# Side-chain replacements in a nanobody against UPF0235 protein E3J82_03340

A methionine, with its long and flexible side chain, sits in a loop near the start of UPF0235 protein E3J82_03340 from a Thorarchaeota archaeon. The site around it combines greasy residues with several acidic ones, drawn from loops, strands and helices. All structures and outcomes here were computed, with a predicted interface score ranking each mutant in place of an experiment.

Target sequence: MCPTYMSKMVVEDTADGVLLRVVVKPKSRTRTFIAEIGVESVNLNLRAPAREGKANAELLKRVAKLLKLSTADVVLVSGSKSRDKTLLIRGVMADRVLGALQAVKNNK

Starting nanobody: EVQLVESGGGLVQAGESLRLSCAASGSTSSFSVAGWYRQPPGKQREGVAAIFLNDLTAYAESVKGRFAISKANAKNTVYLQMNSLRPEDTAVYYCKVLKQGNTYWGQGTQVTVSS

This is the structural model for those sequences.
């Protein structure tokens, strides 16, 4: 098992990019994308249903847009069928990912 | 290279308080995020508290209202005030920091709470 998988930190740098741990809520009626930045993960609200592929596609697009990256730079590496997911984000550092999450949570 | 040293652990009775410190050396810049994690006997490491940019904080539900995380940027030190300790808080406590894109762990400090 990868040590970074067991770290339980919201964001973490690795040799391949930044790991971002998220917990998603599908079919959310709220407009707020980032519900909470927690100790071990970020809670995200998605509009798409939990049906295979739809919520995951929305997740990758919205994270990429938030970071001003291509969707190809945001990869779902675990949790495709789970609300608990880990993303790998290429081309940025963890500080930028965390800063962007905090800015969006504050509606900036 | 950043080195983190935790201190302040020990043996206490249920209901008592402890204050953990995590001092960083070898660095002049501020932490992006710092947190405390714990590993109870025979269990996996779990998140306890974190402090983020703009001093926003987060806590595990089991410690909300009892624990308070803080930092002193001028001293490169992160603190965890632990009040109303319970036997289930017994664990090795680790600090973890994210700094300039790197993650650093401390060596851990033992906290033991007897009934």
């Amino acid at each position: 098992m990868c040590p970074t998988y067991m770290s339980k930190m919201v964001v973490e740098d690795t040799a391949d990019g930044v790991l971002l741990r998220v917990v998603v809520k599908p079919k959310s009626r709220t407009r707020t994308f980032i519900a909470e930045i927690g100790v071990e993960s970020v809670n995200l609200n998605l509009r798409a249903p939990a049906r295979e592929g739809k919520a995951n596609a929305e997740l990758l697009k919205r994270v990429a847009k938030l970071l001003k990256l291509s969707t190809a730079d945001v990869v779902l590496v675990s949790g495709s069928k789970s609300r608990d997911k880990t993303l790998l984000i290429r081309g940025v550092m963890a500080d930028r990912v965390l800063g962007a999450l905090q800015a969006v949570k504050n509606n900036k | 290279e950043v080195q983190l040293v935790e201190s302040g652990g020990g043996l206490v009775q249920a209901g008592e308080s402890l204050r953990l410190s995590c001092a960083a050396s070898g660095s002049t810049s501020s932490f992006s995020v710092a947190g405390w994690y714990r590993q109870p006997p025979g269990k996996q490491r779990e998140g306890v508290a974190a402090i983020f940019l703009n001093d926003l904080t987060a806590y595990a539900e089991s410690v909300k209202g009892r624990f308070a995380i803080s930092k002193a940027n001028a001293k490169n030190t992160v603190y965890l005030q632990m009040n109303s300790l319970r036997p289930e808080d017994t664990a090795v406590y680790y600090c973890k920091v994210l700094k300039q894109g790197n993650t650093y762990w401390g060596q851990g400090t033992q906290v033991t709470v007897s009934s």

Numbering is sequential along each chain, with no antibody scheme. In the starting model, the binder's Y37, A50 and A58 surrounded target V39, its V33 and K96 lay against target M9, and its F52 touched target I37 and L98. Binder S32 hydrogen-bonded to target D95, and binder K96 formed a salt bridge with target E12. Every replacement below was in the binder.

## F to N at position 52, L to K at 53, A to V at 58

In CDR2, F52, which lay against target I37 and L98, became N. L53, grazing target Q102, became K, and A58, resting on target G38 and V39, became V. This mutant was inferior to the start by the score and gave no reliable pose. Losing hydrophobic surface or crowding position 58 could each have contributed.

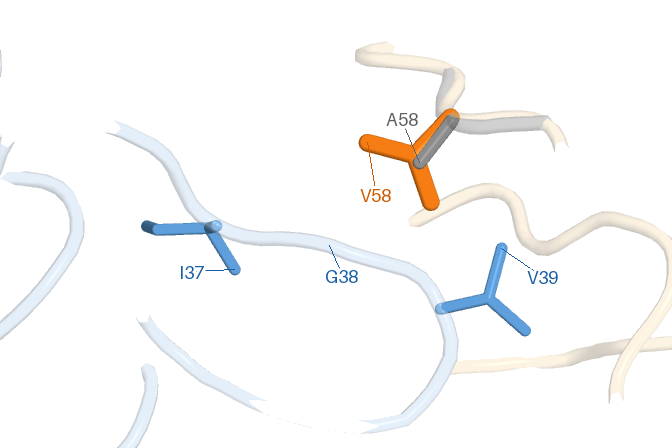
A to V at position 58, overlaid on the earlier pose near target I37, G38 and V39, with the old side chain gray, the new one orange and target residues blue. Each close-up shows one of several predicted models, with close polar atoms joined by dashes; the text goes by what most predictions agree on, which may be fewer bonds.

## Y to F at position 59

Y59 of CDR2, which only brushed target V39, became F. The score was about level, so the start remained the running best. F59 made the same faint contact, suggesting that the hydroxyl contributed little.

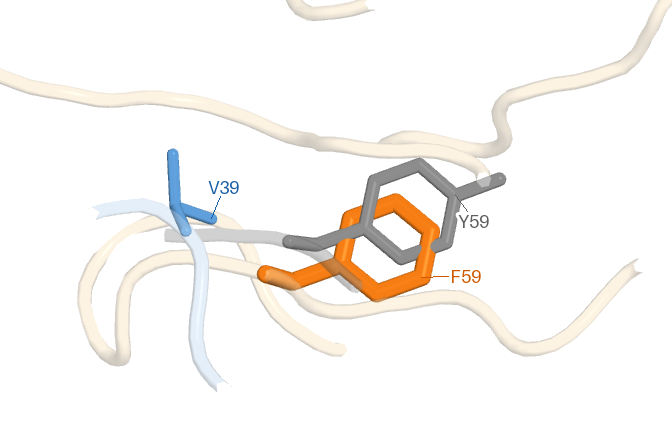
Y to F at position 59, beside target V39.

## A to D at position 58, L to Q at 98

A58, on target G38 and V39, became D. The binder's L98 in CDR3, loosely touching target V11, D13, A94 and D95, became Q. By the score the pair was far inferior, and no dependable pose emerged. A carboxylate against a valine is plausibly costly, though neither replacement was isolated.

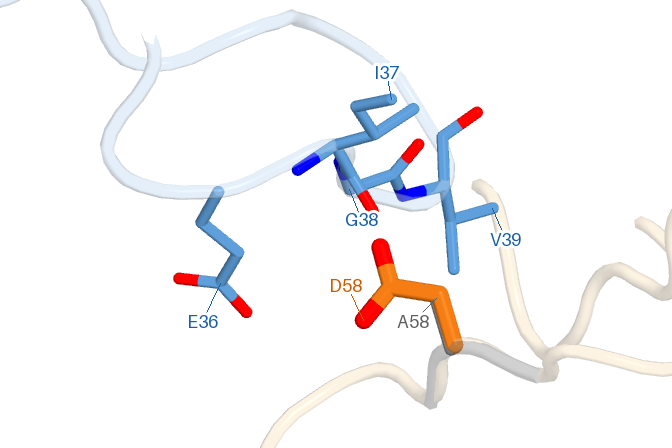
A to D at position 58, overlaid on the earlier pose near target E36, I37, G38 and V39.

## F to M at position 52, T to N at 103

F52, against target I37 and L98, became M, while T103 in CDR3, with no lasting target contact, became N. The mutant was superior by the score and became the running best.

M52 lay against target V10 and I37, and N103 hydrogen-bonded to the backbone of target D13. Binder Y37 gained packing and a backbone hydrogen bond at target K8, and binder L53 reached target D95. A flexible chain may settle here more easily than a ring, but the credit belongs to the pair.

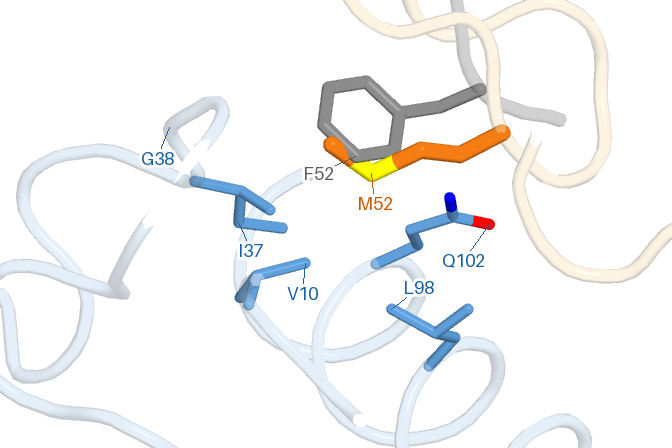
F to M at position 52, among target V10, I37, G38, L98 and Q102.

## L to F at position 56

L56 of CDR2, lying on target I37 and Q102, became F. This replacement also proved superior by the score and was carried forward. F56 kept both partners, although binder L53 lost a backbone hydrogen bond to target Q102. The flat ring probably covered this gap between strand and helix more fully.

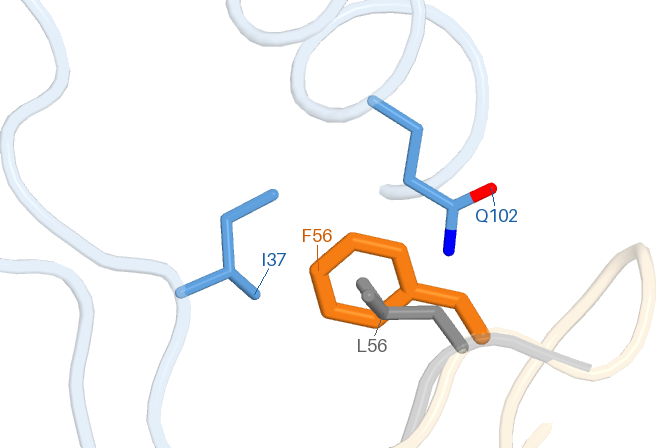
L to F at position 56, against target I37 and Q102.

## N to T at position 54, F to W at 56

N54 of CDR2, just grazing target Q102, became T, and F56, on target I37 and Q102, became W. The result was far inferior to the running best by the score.

T54 hydrogen-bonded to target Q102, but W56 left target I37 and lay along Q102, K105 and N106. Binder L53 lost target D95 and L98, although binder V33 and M52 picked up the latter. The larger ring may have fitted poorly, with the effect of T54 unresolved.

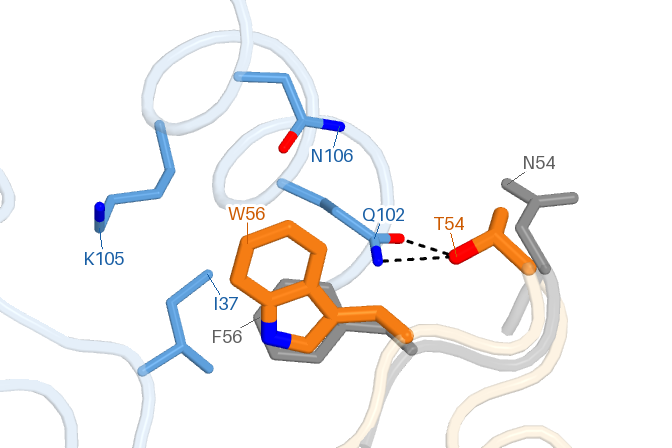
F to W at position 56 and N to T at 54, with target I37, Q102, K105 and N106.

## A to I at position 58, L to G at 98

A58, on target G38 and V39, became I, and binder L98, now against target M9 and V11, became G. The score rated this mutant far inferior.

The pose shifted. I58 added target I37, G98 held no lasting contact, and binder Y37 and A50 both lost target V39. Binder S32 traded target D95 for D13. Extra bulk at 58, the missing leucine or both may have unseated the nanobody.

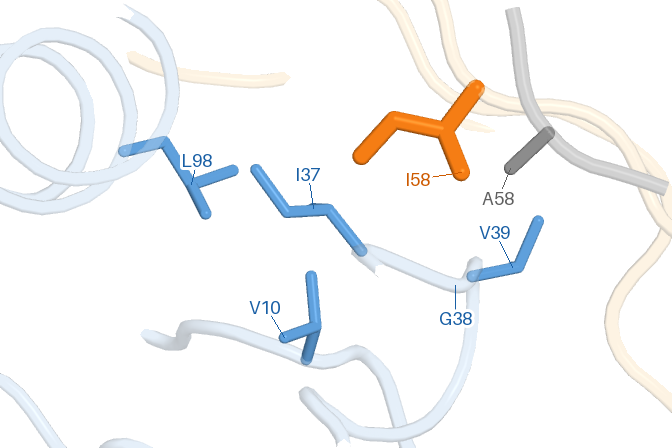
A to I at position 58, with target V10, I37, G38, V39 and L98.

## A to G at position 50

A50 of CDR2, which touched target V39, became G. This mutant was far inferior by the score, with no trustworthy pose. The lone methyl group probably filled space against the valine, and glycine may also have loosened the binder's backbone.

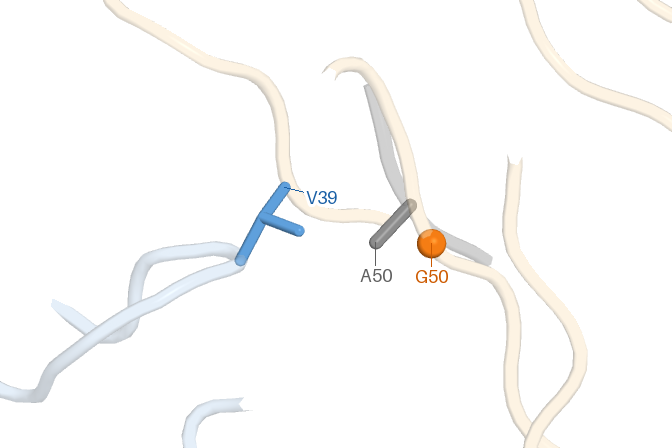
A to G at position 50, beside target V39.

## L to F at position 98

Binder L98, resting on target M9 and V11, became F. By the score, the ring was far inferior to leucine, and the complex could not be placed reliably. Since both are hydrophobic, shape or size was the likelier problem.

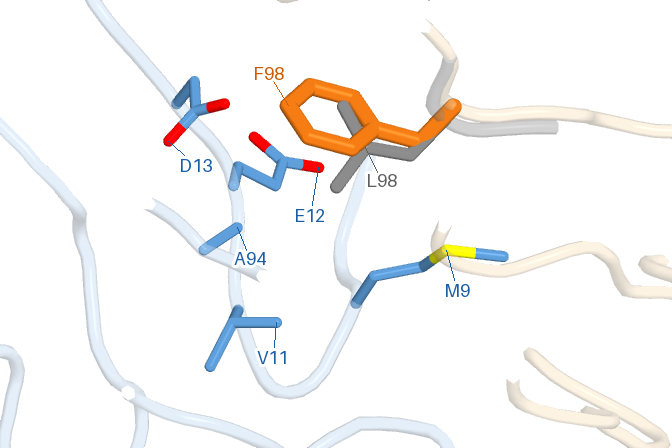
L to F at position 98, near target M9, V11, E12, D13 and A94.

## L to Y at position 98

The same leucine, on target M9 and V11, became Y. The outcome was again far inferior by the score. Y98 hydrogen-bonded to target D13 and lay against D13 and A94, away from leucine's partners. Binder L53 gained a backbone hydrogen bond to target Q102 but lost D95. The new bonds apparently could not make up for a poorly fitting ring.

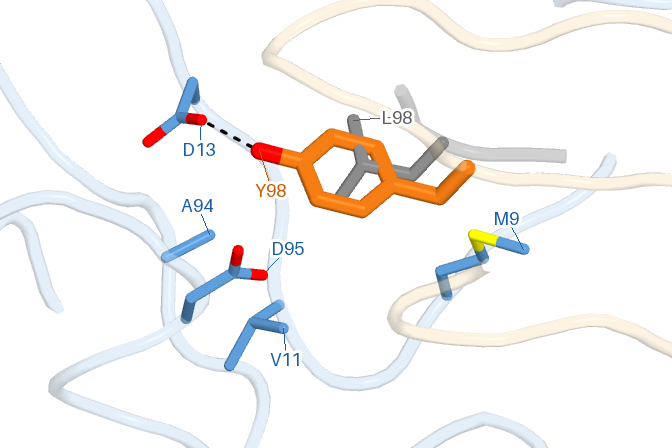
L to Y at position 98, near target M9, V11, D13, A94 and D95.

## A to Y at position 50

A50, against target V39, became Y. The mutant came out far inferior by the score and had no convincing pose. Taken with the glycine result, this suggested a snug space with room for a methyl group but not a ring.

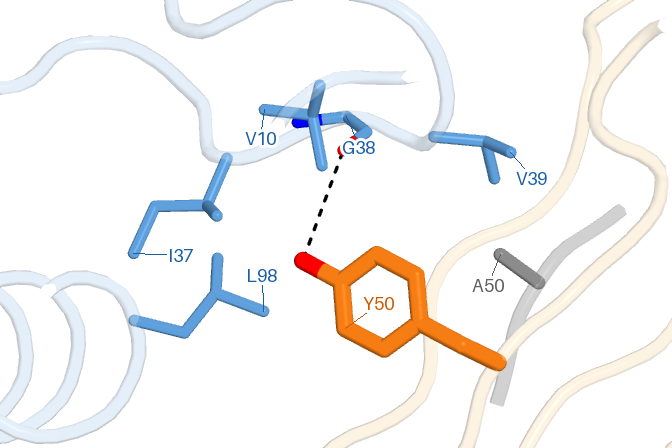
A to Y at position 50, with target V10, I37, G38, V39 and L98.

## Y to L at position 59

Y59, in slight contact with target V39, became L. The score was essentially unchanged, and the running best stood. L59 also only brushed the valine, so this peripheral position seemed not to need an aromatic ring.

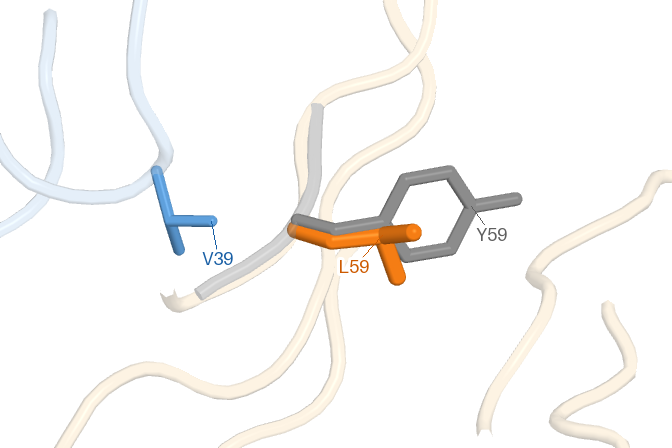
Y to L at position 59, beside target V39.

## F to R at position 56

F56, covering target I37 and Q102, became R. Arginine was far inferior by the score and left the pose uncertain. A charged chain would cover the isoleucine poorly, and nearby target K105 may have repelled it.

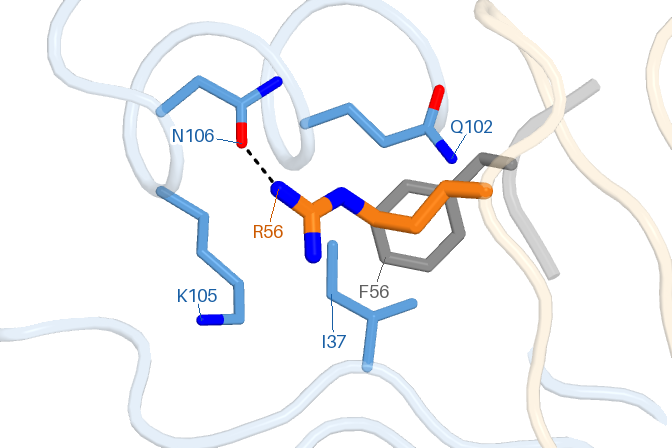
F to R at position 56, near target I37, Q102, K105 and N106.

## S to R at position 32, A to T at 58, L to V at 98

S32 of CDR1, hydrogen-bonded to target D95, became R. A58, on target G38 and V39, became T, and binder L98, on target M9 and V11, became V. Together they were far inferior by the score.

R32 formed a salt bridge with target D95, and T58 hydrogen-bonded to the backbone of target I37. V98 only skimmed target M9, D13 and A94, while binder L53 lost target L98. Poorer packing may have outweighed the polar gains, but no single replacement could be blamed.

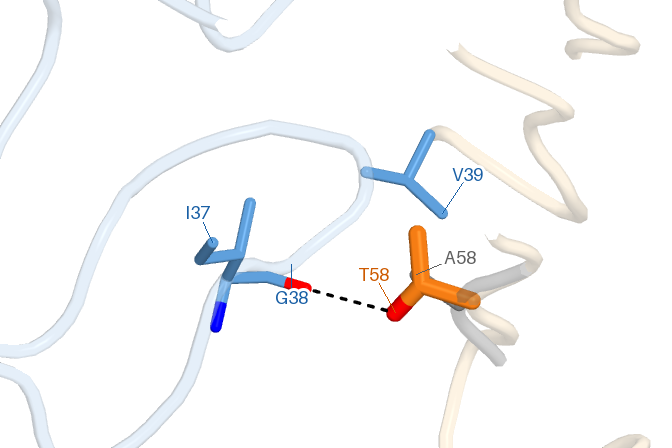
A to T at position 58, against target I37, G38 and V39.

## L to I at position 53

L53, lying on target D95 and L98 in the helix, became I. Superior by the score, this mutant took over as the running best. I53 kept both contacts and made a backbone hydrogen bond to target Q102, which binder N54 now also hydrogen-bonded. Branching closer to the backbone may have positioned CDR2 better along the helix.

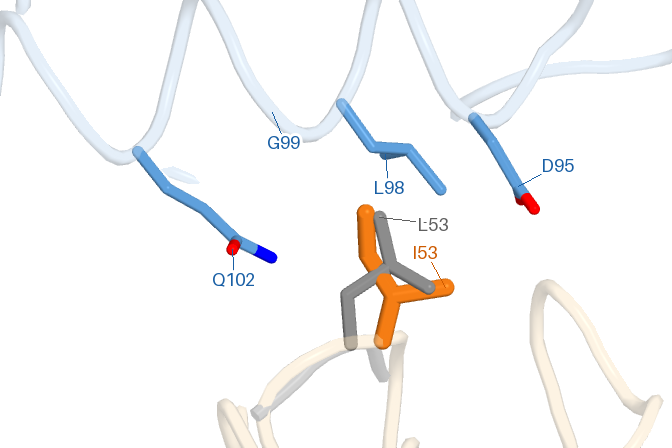
L to I at position 53, along target D95, L98, G99 and Q102.

## V to I at position 33, M to D at 52, V to F at 97

V33 of CDR1, against target M9, became I. M52, on target V10 and I37, became D, and V97 of CDR3, grazing target M9, became F. The score placed the trio far inferior to the running best, and no reliable pose was found. A charge among hydrophobic residues was a plausible cause, though the added ring could also have interfered.

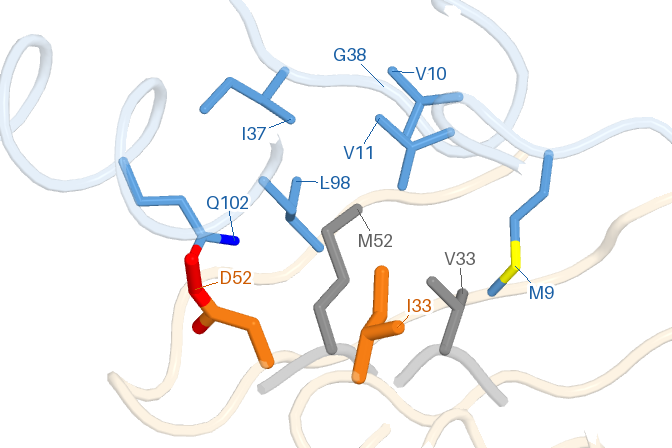
M to D at position 52 and V to I at 33, with target M9, V10, V11, I37, G38, L98 and Q102.

## A to H at position 58

A58, tucked against target G38 and V39, became H. This mutant was far inferior by the score, without a dependable pose. As the only replacement tested alone at 58, it gave the clearest hint that the target loop leaves little room, consistent with the V, D, I and T mutants.

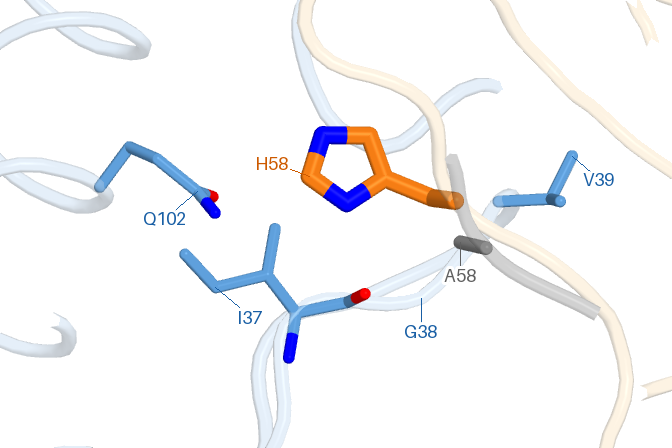
A to H at position 58, near target I37, G38, V39 and Q102.

## V to I at position 33, Q to G at 100, N to S at 103

V33, on target M9, became I. In CDR3, Q100, with no lasting contact, became G, and N103, by now only brushing target M9 and E12, became S. The combination was superior by the score, and all three were kept.

I33 stayed on target M9, G100 made no steady contact, and S103 grazed target E12. Binder M52 gained target L98, while binder L98 lost target V11 and binder G101 lost a backbone hydrogen bond to target D13. These contacts did not clearly explain the improvement.

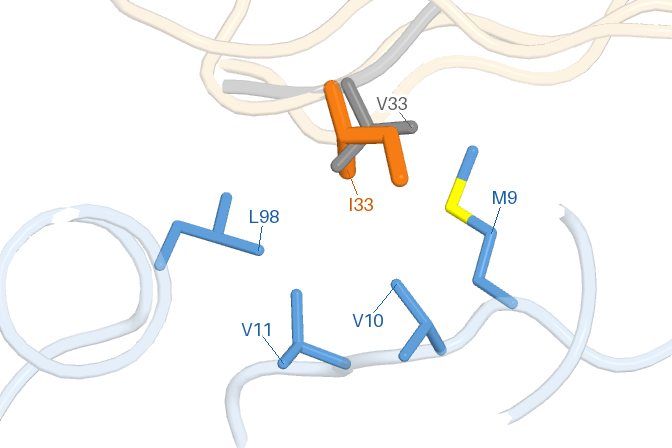
V to I at position 33, with target M9, V10, V11 and L98.

## S to R at position 32

S32, hydrogen-bonded to target D95, became R, this time alone. It was inferior by the score and was not kept. R32 formed salt bridges with target D13 and D95, but binder L98 lost target D13, and binder M52 swapped target L98 for V10. The long side chain may have disturbed its neighbours' fit more than the charge pairing repaid.

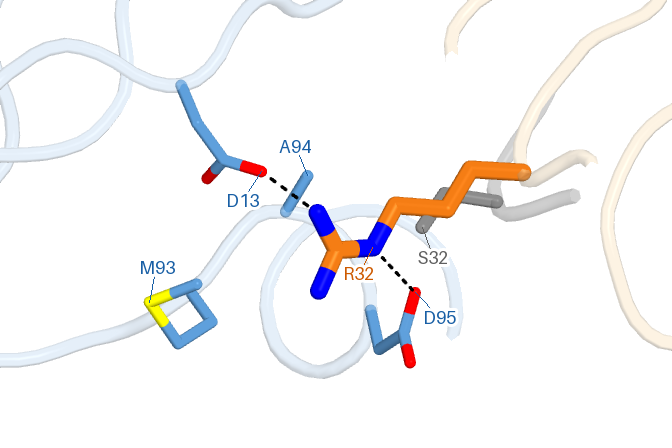
S to R at position 32, near target D13, M93, A94 and D95.

## The final design

The overall best carried I33, M52, I53, F56, G100 and S103. It was far superior to the start by the score, and its interface was predicted with confidence.

Final nanobody: EVQLVESGGGLVQAGESLRLSCAASGSTSSFSIAGWYRQPPGKQREGVAAIMINDFTAYAESVKGRFAISKANAKNTVYLQMNSLRPEDTAVYYCKVLKGGNSYWGQGTQVTVSS

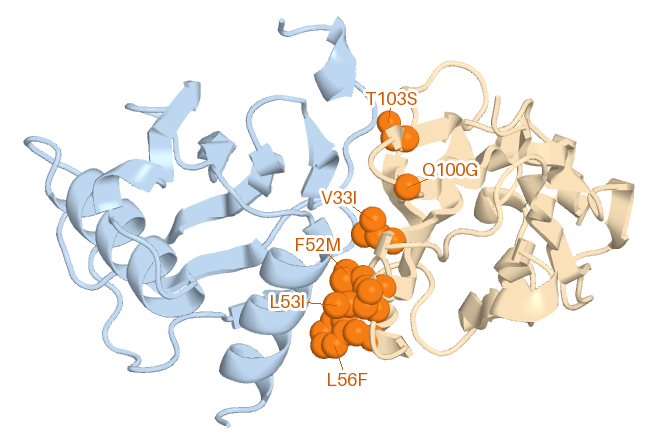
The final complex, with the target pale blue, the binder pale orange and side chains that differ from the start as orange spheres.

## What this target wants from a binder

The predictions favor a close hydrophobic fit. Around target G38 and V39, that means alanine at binder positions 50 and 58, supported by binder Y37. Over target I37 and the helix bearing L98 and Q102, they favor binder M52, I53 and F56. Binder I33 covers target M9, and leucine at binder position 98 outscored every mutant that replaced it.

Polar contacts complete the modelled interface: binder S32 with target D95, binder N54 with target Q102, binder K96 with target E12 and binder K64 with target E36. Position 59 tolerates F or L.

The predictions disfavor bulk at binder positions 50 and 58, glycine at 50, rings at 98, and arginine at 32 or 56. Polar residues at 52 and tryptophan at 56 are also doubtful, though they appeared only in combinations. An added hydrogen bond or salt bridge is no assurance of stronger predicted binding when the packing around it changes.